# Side-chain replacements in a nanobody against a flavin reductase

The target is a flavin reductase family protein from Streptomyces.

Target sequence: MNTLISETVSTPAEVFAEAMSSLVSGVAAVTARTASGDPCGLLVSSICSYSAAPPSVLVAVDRSARSYDALLRAPEFGVHLLGADQQELARVFASRSDDKFGGRRWEWDGAVPRLAGSLVYLRCATSRIVEHGDHAVLIGEVASCGTAPGEPLVYFRRALDWRLDVG

Starting nanobody, numbered sequentially along the chain: QVQLQESGGGLVQAGGSLRLSCAASGTIPSIVKMGWYRQAPGKEREFVAAITLGGYTNYADSVKGRFTISRDNAKNTVYLQMNSLKPEDTAVYYCAVDTNPSGEIAEFDYWGQGTQVTVSS

Here is the predicted structure of the unmutated complex.
Amino acid sequence: MNTLISETVSTPAEVFAEAMSSLVSGVAAVTARTASGDPCGLLVSSICSYSAAPPSVLVAVDRSARSYDALLRAPEFGVHLLGADQQELARVFASRSDDKFGGRRWEWDGAVPRLAGSLVYLRCATSRIVEHGDHAVLIGEVASCGTAPGEPLVYFRRALDWRLDVG
Amino acid sequence: QVQLQESGGGLVQAGGSLRLSCAASGTIPSIVKMGWYRQAPGKEREFVAAITLGGYTNYADSVKGRFTISRDNAKNTVYLQMNSLKPEDTAVYYCAVDTNPSGEIAEFDYWGQGTQVTVSS
Repeated sequence: MNTLISETVSTPAEVFAEAMSSLVSGVAAVTARTASGDPCGLLVSSICSYSAAPPSVLVAVDRSARSYDALLRAPEFGVHLLGADQQELARVFASRSDDKFGGRRWEWDGAVPRLAGSLVYLRCATSRIVEHGDHAVLIGEVASCGTAPGEPLVYFRRALDWRLDVG
Repeated sequence: QVQLQESGGGLVQAGGSLRLSCAASGTIPSIVKMGWYRQAPGKEREFVAAITLGGYTNYADSVKGRFTISRDNAKNTVYLQMNSLKPEDTAVYYCAVDTNPSGEIAEFDYWGQGTQVTVSS
């Protein structure tokens, strides 16, 4: 079992990050409306479906993210589970670009920016916010959802280029 | 603040080899991932290869089997050994690092100036 780097030059955070990079996950774009009325968003791998009664999800958002304040202040947010063909969208949403919405199809779903082409879209009402450490956990009650066919975008070992092989 | 300096680019005949290096300097936080991207004239920047602190690697399909990424953690240096070069590999190659220690997805946050690789037929 060689899951941790035990060398003296590695910090606890580095060891933790390397270990957790082996937690395979889906990839979600999270969107909201800012106080000025603009769309914003970021990419997360921290999406979790944890409740069916009521239908609820959680996401963890880094305090340093440019969308952090908007996500905590907005009463609603969107969650988009990305498909394998959406790597370019993922790259943009993971970046600090000033314009993540230009050059792509999206629309307002009420107060929530909805991106085209995702496998799953969830419109969420913020139910609770738990701030701890360098992140906040947003708990959202799912008001509606849409689905589409496709294969998921997979995050593993800090890479997005994985393809599922069903045999 | 991290500065990245690429070296090792140049002109090479098809079928030849080059080894790129990129050293990180300045006030260096944890570097959890290092990688290479390239941009050919008139094209968007594309991923080439990356390596994590623990040594996990991934490659673009177009370079698998021909390119090898490695890193020297003590020197904060990443290398790209490019073998069996093709004219299609002609591009400016950029070094990039990710200094975010969390497990969350993040874009590379520091980029080098780029080094030109030209492969003649």

All structures and binding outcomes here are computed, and none has been measured.

## Gly54→Glu and Tyr59→Leu

In the binder's CDR2, the Gly54 backbone hydrogen-bonds to target Glu18, and Tyr59 grazes target Asp161. Which binds more strongly, the starting design or a variant with Gly54→Glu and Tyr59→Leu?

The starting design is predicted to, and it remains the working design. The variant cannot be placed reliably on the target. A new carboxylate beside target Glu18 may be repelled, but the effects of the two replacements cannot be separated.

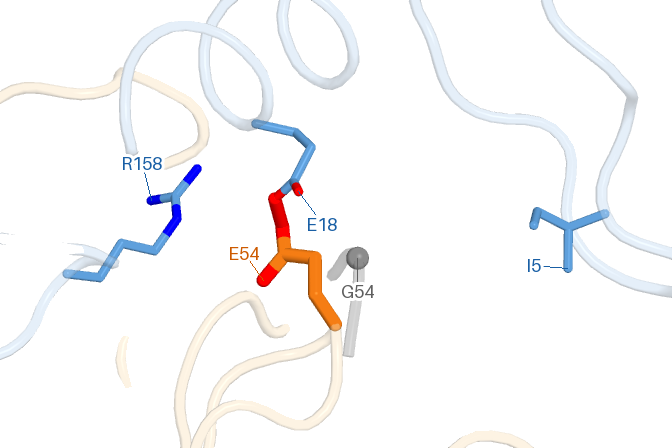
Gly54→Glu with target Ile5, Glu18 and Arg158, showing the old side chain in gray, the new one in orange and target residues in blue. The close-ups each come from a single predicted structure, whose polar contacts are dashed; the text goes by what most predictions agree on, which may be fewer bonds.

## Asn58→Val

Asn58, also in CDR2, rests against target Ala159. Is Asn58→Val likely to strengthen binding?

No, it is predicted to weaken it, so Asn58 stays. The variant has no dependable binding geometry to inspect. A branched, nonpolar side chain may suit this spot near target Asp161 less well than an amide does.

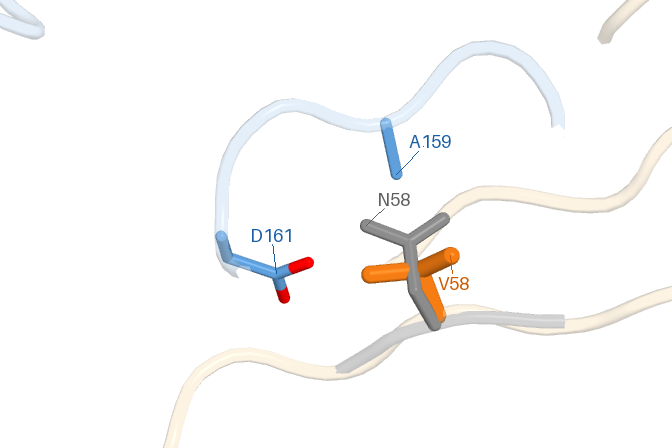
Asn58→Val, with the variant laid onto the earlier design's pose, beside target Ala159 and Asp161.

## Val32→Tyr

Val32 in CDR1 touches target Arg158. Is Val32→Tyr positive, negative or null for affinity?

Strongly positive, by prediction, and Tyr32 enters the working design. The tyrosine keeps the contact with target Arg158 and also reaches Glu14 and Ala17 on a target helix. Its ring probably fills a space between helix and loop that valine is too short to span.

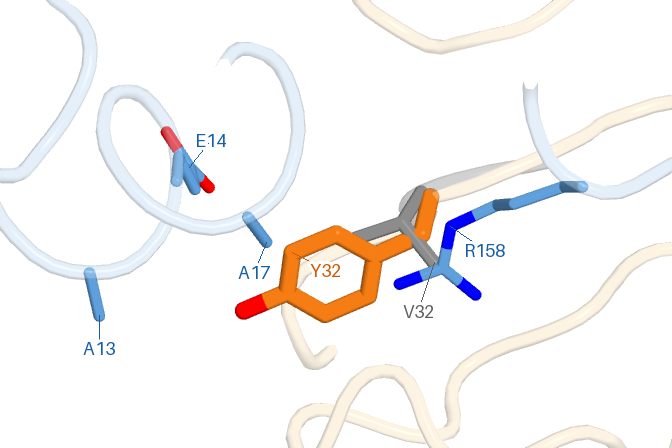
Val32→Tyr with target Ala13, Glu14, Ala17 and Arg158.

## Ile105→Ala

Ile105 in CDR3 nestles among target Val27, Leu43, Ser45, Tyr155 and Leu160. Does the Ile105→Ala variant bind more tightly or more loosely than the working design?

More loosely, as modelled, so Ile105 stays. Of those partners, alanine reaches only Leu43. Binder Pro101 and Gly103 gain backbone hydrogen bonds, but these apparently cannot make up for leaving a largely hydrophobic pocket underfilled.

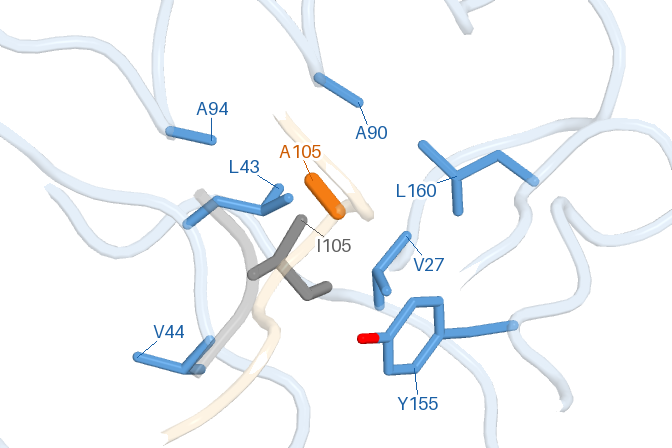
Ile105→Ala among target residues including Val27, Leu43, Val44, Tyr155 and Leu160.

## Leu53→Ile and Gly54→Asn

In CDR2, Leu53 lies against target Glu14, and the Gly54 backbone bonds to target Glu18. How does a variant with Leu53→Ile and Gly54→Asn rank against the working design?

The working design is predicted to bind far more strongly and is kept. Ile53 finds no lasting contact, and Asn54 touches target Glu18 without the backbone bond. Binder Thr52 and Tyr56 also lose their hold on that glutamate, and Lys33 no longer lies against target Arg158. Either replacement could be distorting the CDR2 turn.

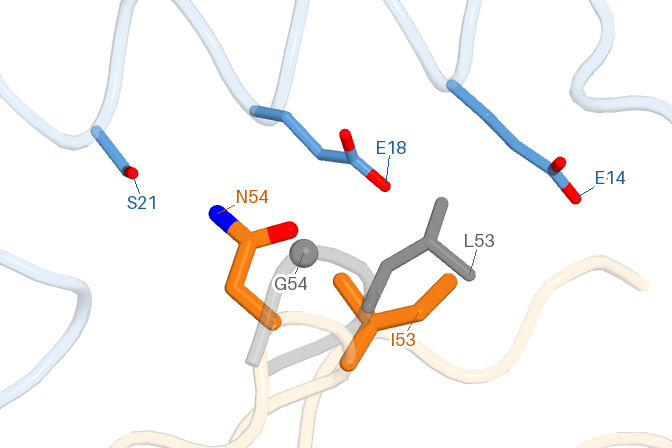
Leu53→Ile and Gly54→Asn with target Glu14, Glu18 and Ser21.

## Leu53→Lys and Asn100→Leu

Binder Leu53 touches target Glu14, while Asn100 in CDR3 makes a backbone hydrogen bond to target Arg158. Are Leu53→Lys and Asn100→Leu together likely to strengthen binding?

No, predicted binding is much weaker, and both are dropped. No trustworthy pose emerges, so contacts cannot explain the loss. Putting a lysine near the target's glutamates is evidently not enough to make this pair work.

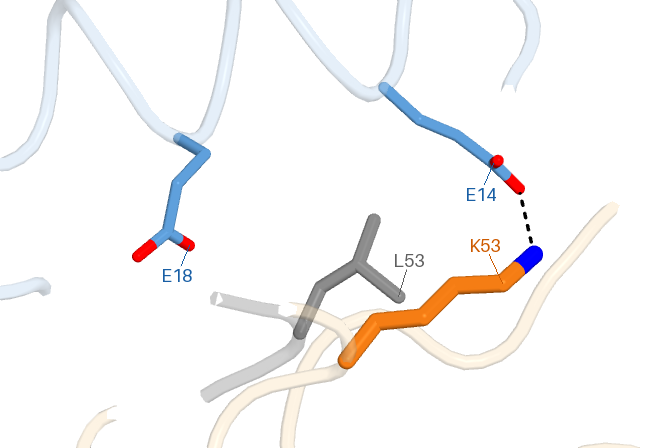
Leu53→Lys with target Glu14 and Glu18.

## Lys33→Arg

Lys33 in CDR1 lies along target Arg158 and hydrogen-bonds to its backbone. Does Lys33→Arg rate as positive, negative or null for affinity?

Null, according to the prediction, so the working design is unchanged. Arginine makes the same contacts with the same charge, and its larger head group seems to add nothing.

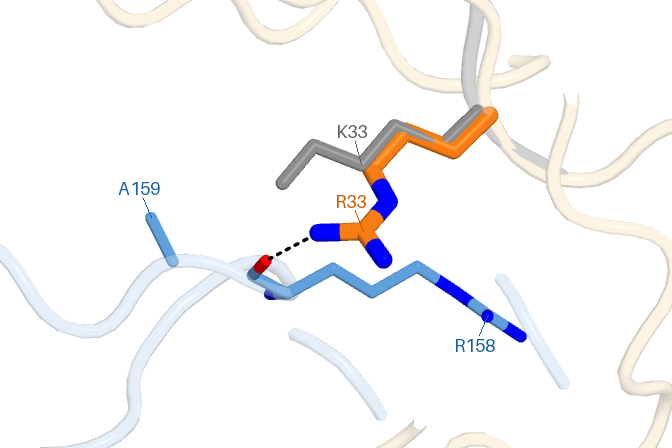
Lys33→Arg with target Arg158 and Ala159.

## Tyr32→Trp

Binder Tyr32 spans target Glu14, Ala17 and Arg158. Would Tyr32→Trp make the nanobody hold the target more tightly or more loosely?

Far more loosely, in the computed result, and Tyr32 stays. Tryptophan touches the same residues, while binder Ile105 gains contact with target Val44 and binder Glu104 loses a hydrogen bond to target His135. These changes do not explain so large a drop. The double ring may be too bulky for a comfortable fit.

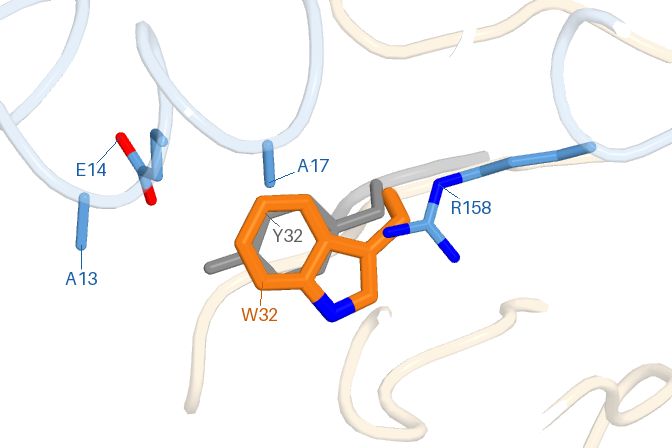
Tyr32→Trp with target Ala13, Glu14, Ala17 and Arg158.

## Gly55→Arg and Asn100→Gln

Gly55 in CDR2 only brushes target Glu18, and the backbone of binder Asn100 bonds to target Arg158. Which binds more strongly, the working design or a variant with Gly55→Arg and Asn100→Gln?

The prediction favors the working design, which is kept. Arg55 remains marginal to the interface, and Gln100 preserves the backbone bond. Binder Asp109 gains a salt bridge to target Arg96, while binder Glu104 loses its bond to target His135. The contacts give no clear cause for this round's result.

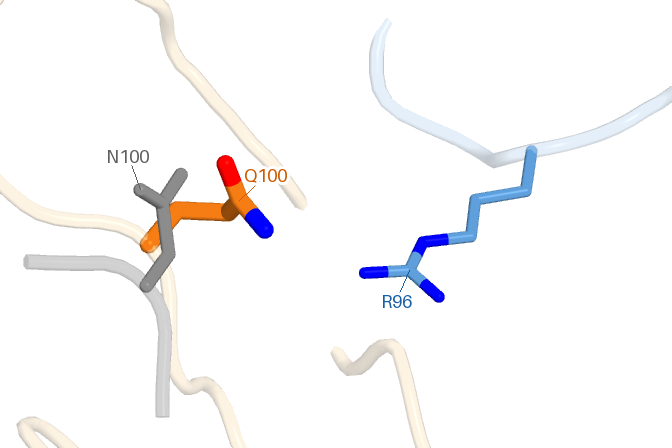
Asn100→Gln, with target Arg96 also drawn.

## Tyr32→Arg and Leu53→Asn

Binder Tyr32 and Leu53 both touch target Glu14, and the tyrosine also meets target Ala17 and Arg158. Is combining Tyr32→Arg with Leu53→Asn likely to strengthen binding?

No, it is expected to weaken it greatly, and neither is kept. The variant's position on the target is uncertain. Trading two packing side chains for polar ones probably undermines the fit against the helix, and Arg32 may also be repelled by target Arg158.

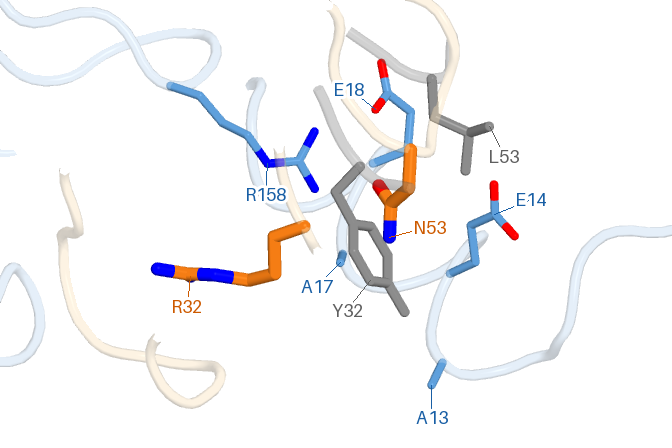
Tyr32→Arg and Leu53→Asn with target Ala13, Glu14, Ala17, Glu18 and Arg158.

## Asp98→Glu

Asp98 in CDR3 forms a salt bridge with target Arg158. Is Asp98→Glu positive, negative or null for affinity?

Null, as computed, so Asp98 stays. Glutamate keeps the salt bridge, and binder Ile105 picks up target Val44. The charge pairing seems to tolerate an extra methylene without benefiting from it.

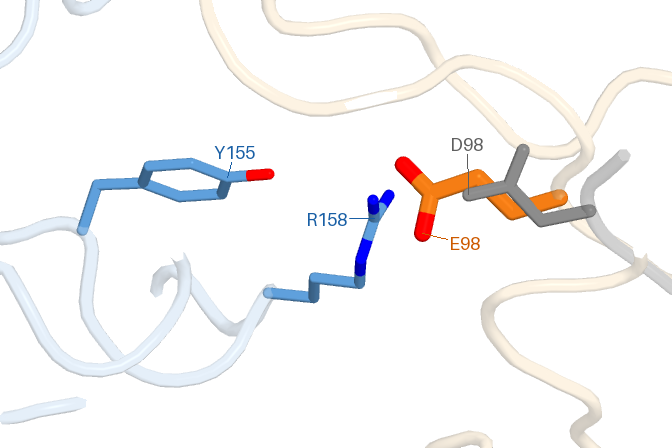
Asp98→Glu with target Tyr155 and Arg158.

## Ser30→Gly

Ser30 in CDR1 sits against target Glu14 and hydrogen-bonds to it. Does the Ser30→Gly variant bind more tightly or more loosely than the working design?

More loosely, the prediction says, and Ser30 is retained. Glycine loses the hydrogen bond and hardly reaches the glutamate. The small serine hydroxyl probably helps fasten CDR1 to the acidic helix.

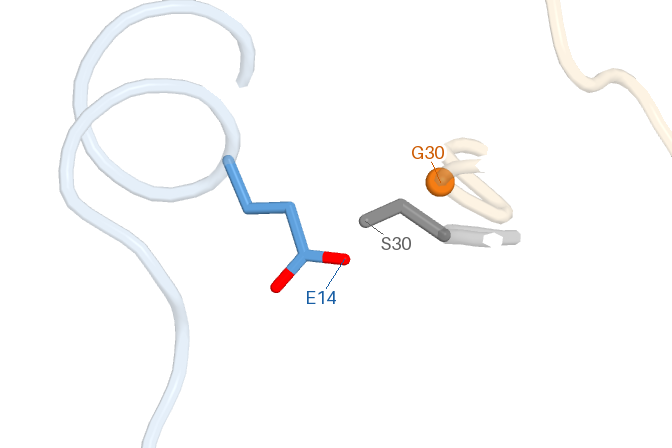
Ser30→Gly with target Glu14.

## Lys33→Gln and Asn100→Thr

Binder Lys33 touches target Arg158 and bonds to its backbone, while binder Asn100 bonds to that arginine through its own backbone. How does a variant with Lys33→Gln and Asn100→Thr rank against the working design?

The variant is predicted to be stronger, and both replacements are carried forward. Gln33 touches target Arg158 without the hydrogen bond, and Thr100 keeps the backbone bond. Binder Thr52 now touches that arginine too, and the Pro101 backbone bonds to it. Binder Glu104 shifts onto target Leu42, leaving target His135 and the like charge of target Asp62, while binder Ile105 loses target Leu160.

Removing a positive charge beside the arginine may help, which would fit the neutral result of Lys33→Arg. Neither replacement is tested alone, however, so the gain belongs to the pair.

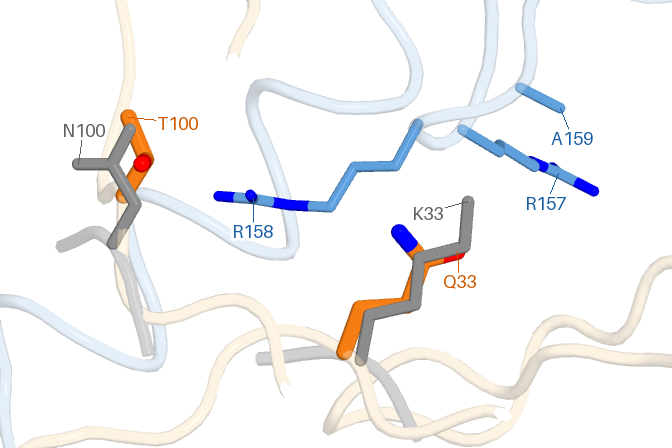
Lys33→Gln and Asn100→Thr with target Arg157, Arg158 and Ala159.

## Tyr32→Ser

Binder Tyr32 still lies across target Glu14, Ala17 and Arg158. Is Tyr32→Ser likely to strengthen binding?

No, modelled binding falls sharply, so Tyr32 stays. Serine touches and hydrogen-bonds to target Arg158 but cannot reach the helix. Hydrogen bonds from binder Ser30 to target Glu14 and from binder Asn58 to target Asp161 also disappear. Alongside valine and tryptophan, this suggests that the site selects for size and shape, and that a hydroxyl alone is insufficient.

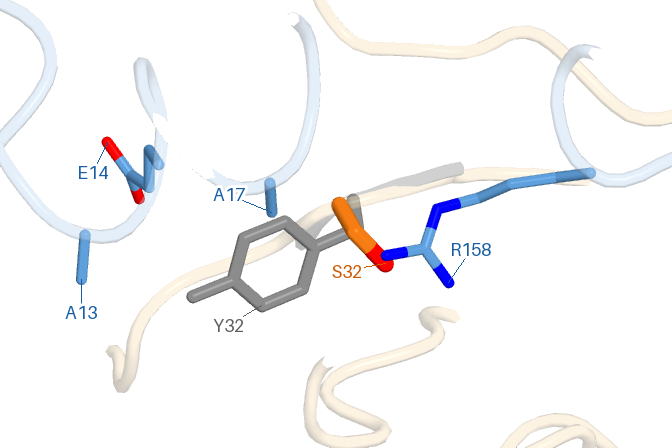
Tyr32→Ser with target Ala13, Glu14, Ala17 and Arg158.

## Pro101→Leu

Pro101 in CDR3 makes a backbone hydrogen bond to target Arg158. Does Pro101→Leu count as positive, negative or null for affinity?

Negative, by prediction, and the proline is kept. Leucine touches target Ala17, but the backbone bond is gone, as is the contact between binder Thr52 and target Arg158. Proline's rigid ring may hold CDR3 in a shape that suits the target.

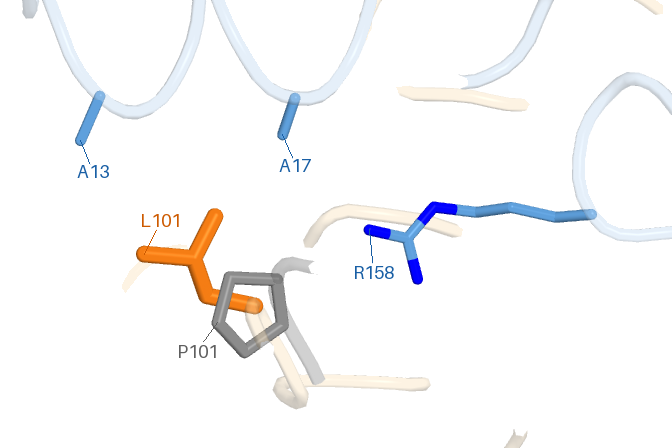
Pro101→Leu with target Ala13, Ala17 and Arg158.

## Tyr56→Leu and Glu104→Asp

Tyr56 in CDR2 leans on target Glu18 and Arg157, hydrogen-bonding to the latter, and Glu104 in CDR3 touches target Leu42. With Tyr56→Leu and Glu104→Asp, is binding tighter or looser?

Much looser, as predicted, and both are set aside. Leu56 retains only contact with target Arg157, without the hydrogen bond, and Asp104 sits against the like-charged target Asp62. Other hydrogen bonds come and go across the interface. The lost tyrosine contacts and the charge repulsion could each contribute.

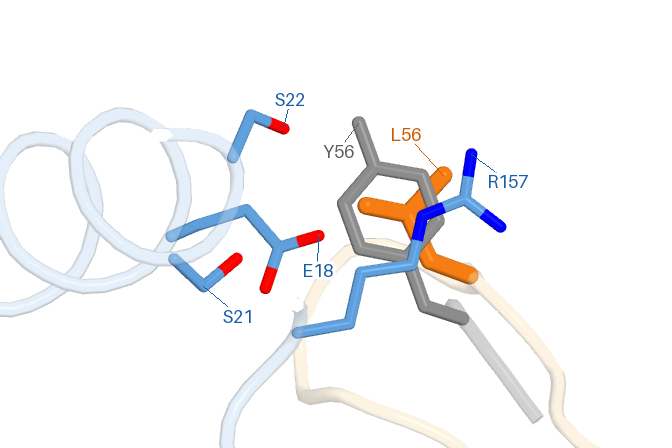
Tyr56→Leu with target Glu18, Ser21, Ser22 and Arg157.

## Leu53→Phe

Binder Leu53 rests on Glu14 of the target helix. Which binds more strongly, the working design or the Leu53→Phe variant?

The variant appears stronger in the prediction, and Phe53 joins the working design. It covers target Val15 as well as Glu14, and its backbone bonds to target Glu18. Binder Tyr32 also reaches target Ala13. Broader coverage of the helix probably outweighs the contacts that binder Thr52 and Pro101 lose with target Arg158.

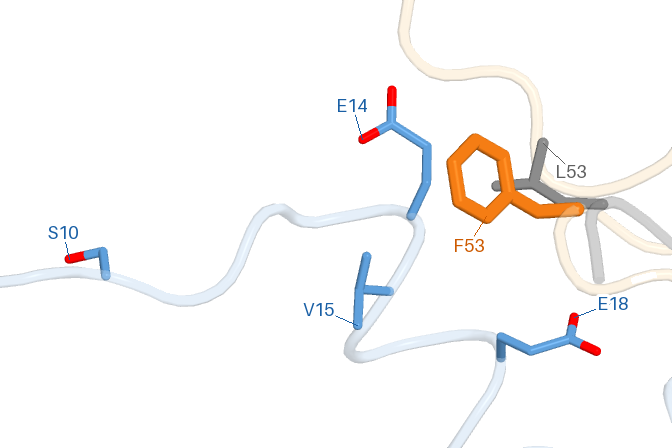
Leu53→Phe with target Ser10, Glu14, Val15 and Glu18.

## Ser102→Gly

Ser102 in CDR3 makes only glancing contact with target Ala17, His135 and Arg158. Is Ser102→Gly likely to strengthen binding?

No, it is computed to weaken it, so Ser102 stays. Glycine just skims target His135. Although binder Ala106 gains contacts, backbone hydrogen bonds from binder Ile105 to target Leu43 and from binder Glu107 to target Ala94 are lost, and binder Glu104 approaches target Asp62. Serine may matter mainly for the loop's shape, which a flexible glycine could loosen.

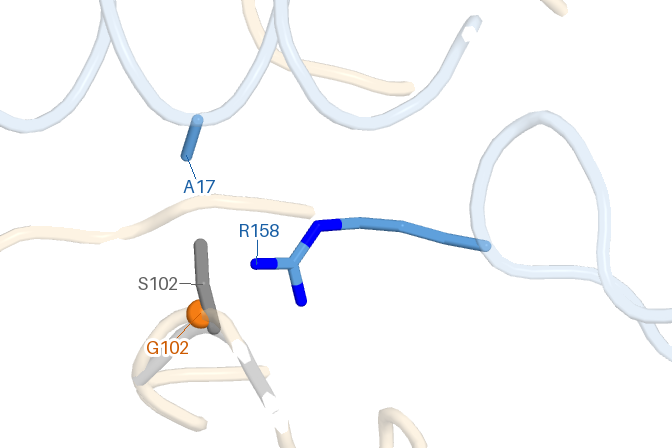
Ser102→Gly with target Ala17 and Arg158.

## Val32→Tyr, Lys33→Gln, Leu53→Phe and Asn100→Thr together

The best design carries these four replacements. It is predicted to bind far more strongly than the starting nanobody, and its interface is modelled with confidence.

Final sequence: QVQLQESGGGLVQAGGSLRLSCAASGTIPSIYQMGWYRQAPGKEREFVAAITFGGYTNYADSVKGRFTISRDNAKNTVYLQMNSLKPEDTAVYYCAVDTTPSGEIAEFDYWGQGTQVTVSS

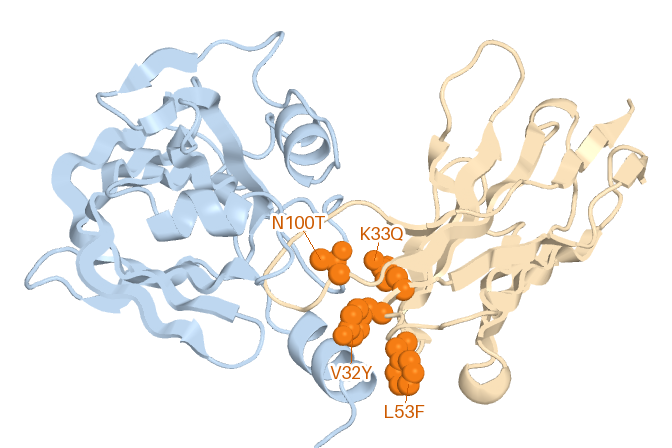
The whole final complex, with the target in pale blue, the binder in pale orange and the side chains that differ from the start as orange spheres.

## What does this target want from a binder?

The predictions favor a binder that engages the target's acidic helix, its Arg158 loop and its hydrophobic pocket together. At the helix, they favor single aromatic rings: binder Tyr32 bridges to target Arg158, and binder Phe53 covers target Glu14 and Val15. Hydrogen bonds support these rings, from binder Ser30 to target Glu14, and from binder Thr52 and the Phe53 and Gly54 backbone to target Glu18. Binder Tyr56 spans target Glu18 and Arg157, and the polar Asn58 bonds to target Asp161.

Around target Arg158, either aspartate or glutamate serves at binder position 98, and Gln33 with Thr100 is favored as a pair. The pocket lined by target Val27, Leu43 and Tyr155 calls for a substantial hydrophobic side chain such as binder Ile105, with Pro101 and Ser102 probably shaping the loop that presents it.

The predictions disfavor a small side chain or tryptophan at binder position 32, alanine at 105, glycine at 30 or 102, valine at 58 and leucine at 101. Replacing binder Gly54, Gly55 or Tyr56, or making position 53 polar, also warrants caution, though that evidence comes only from paired replacements.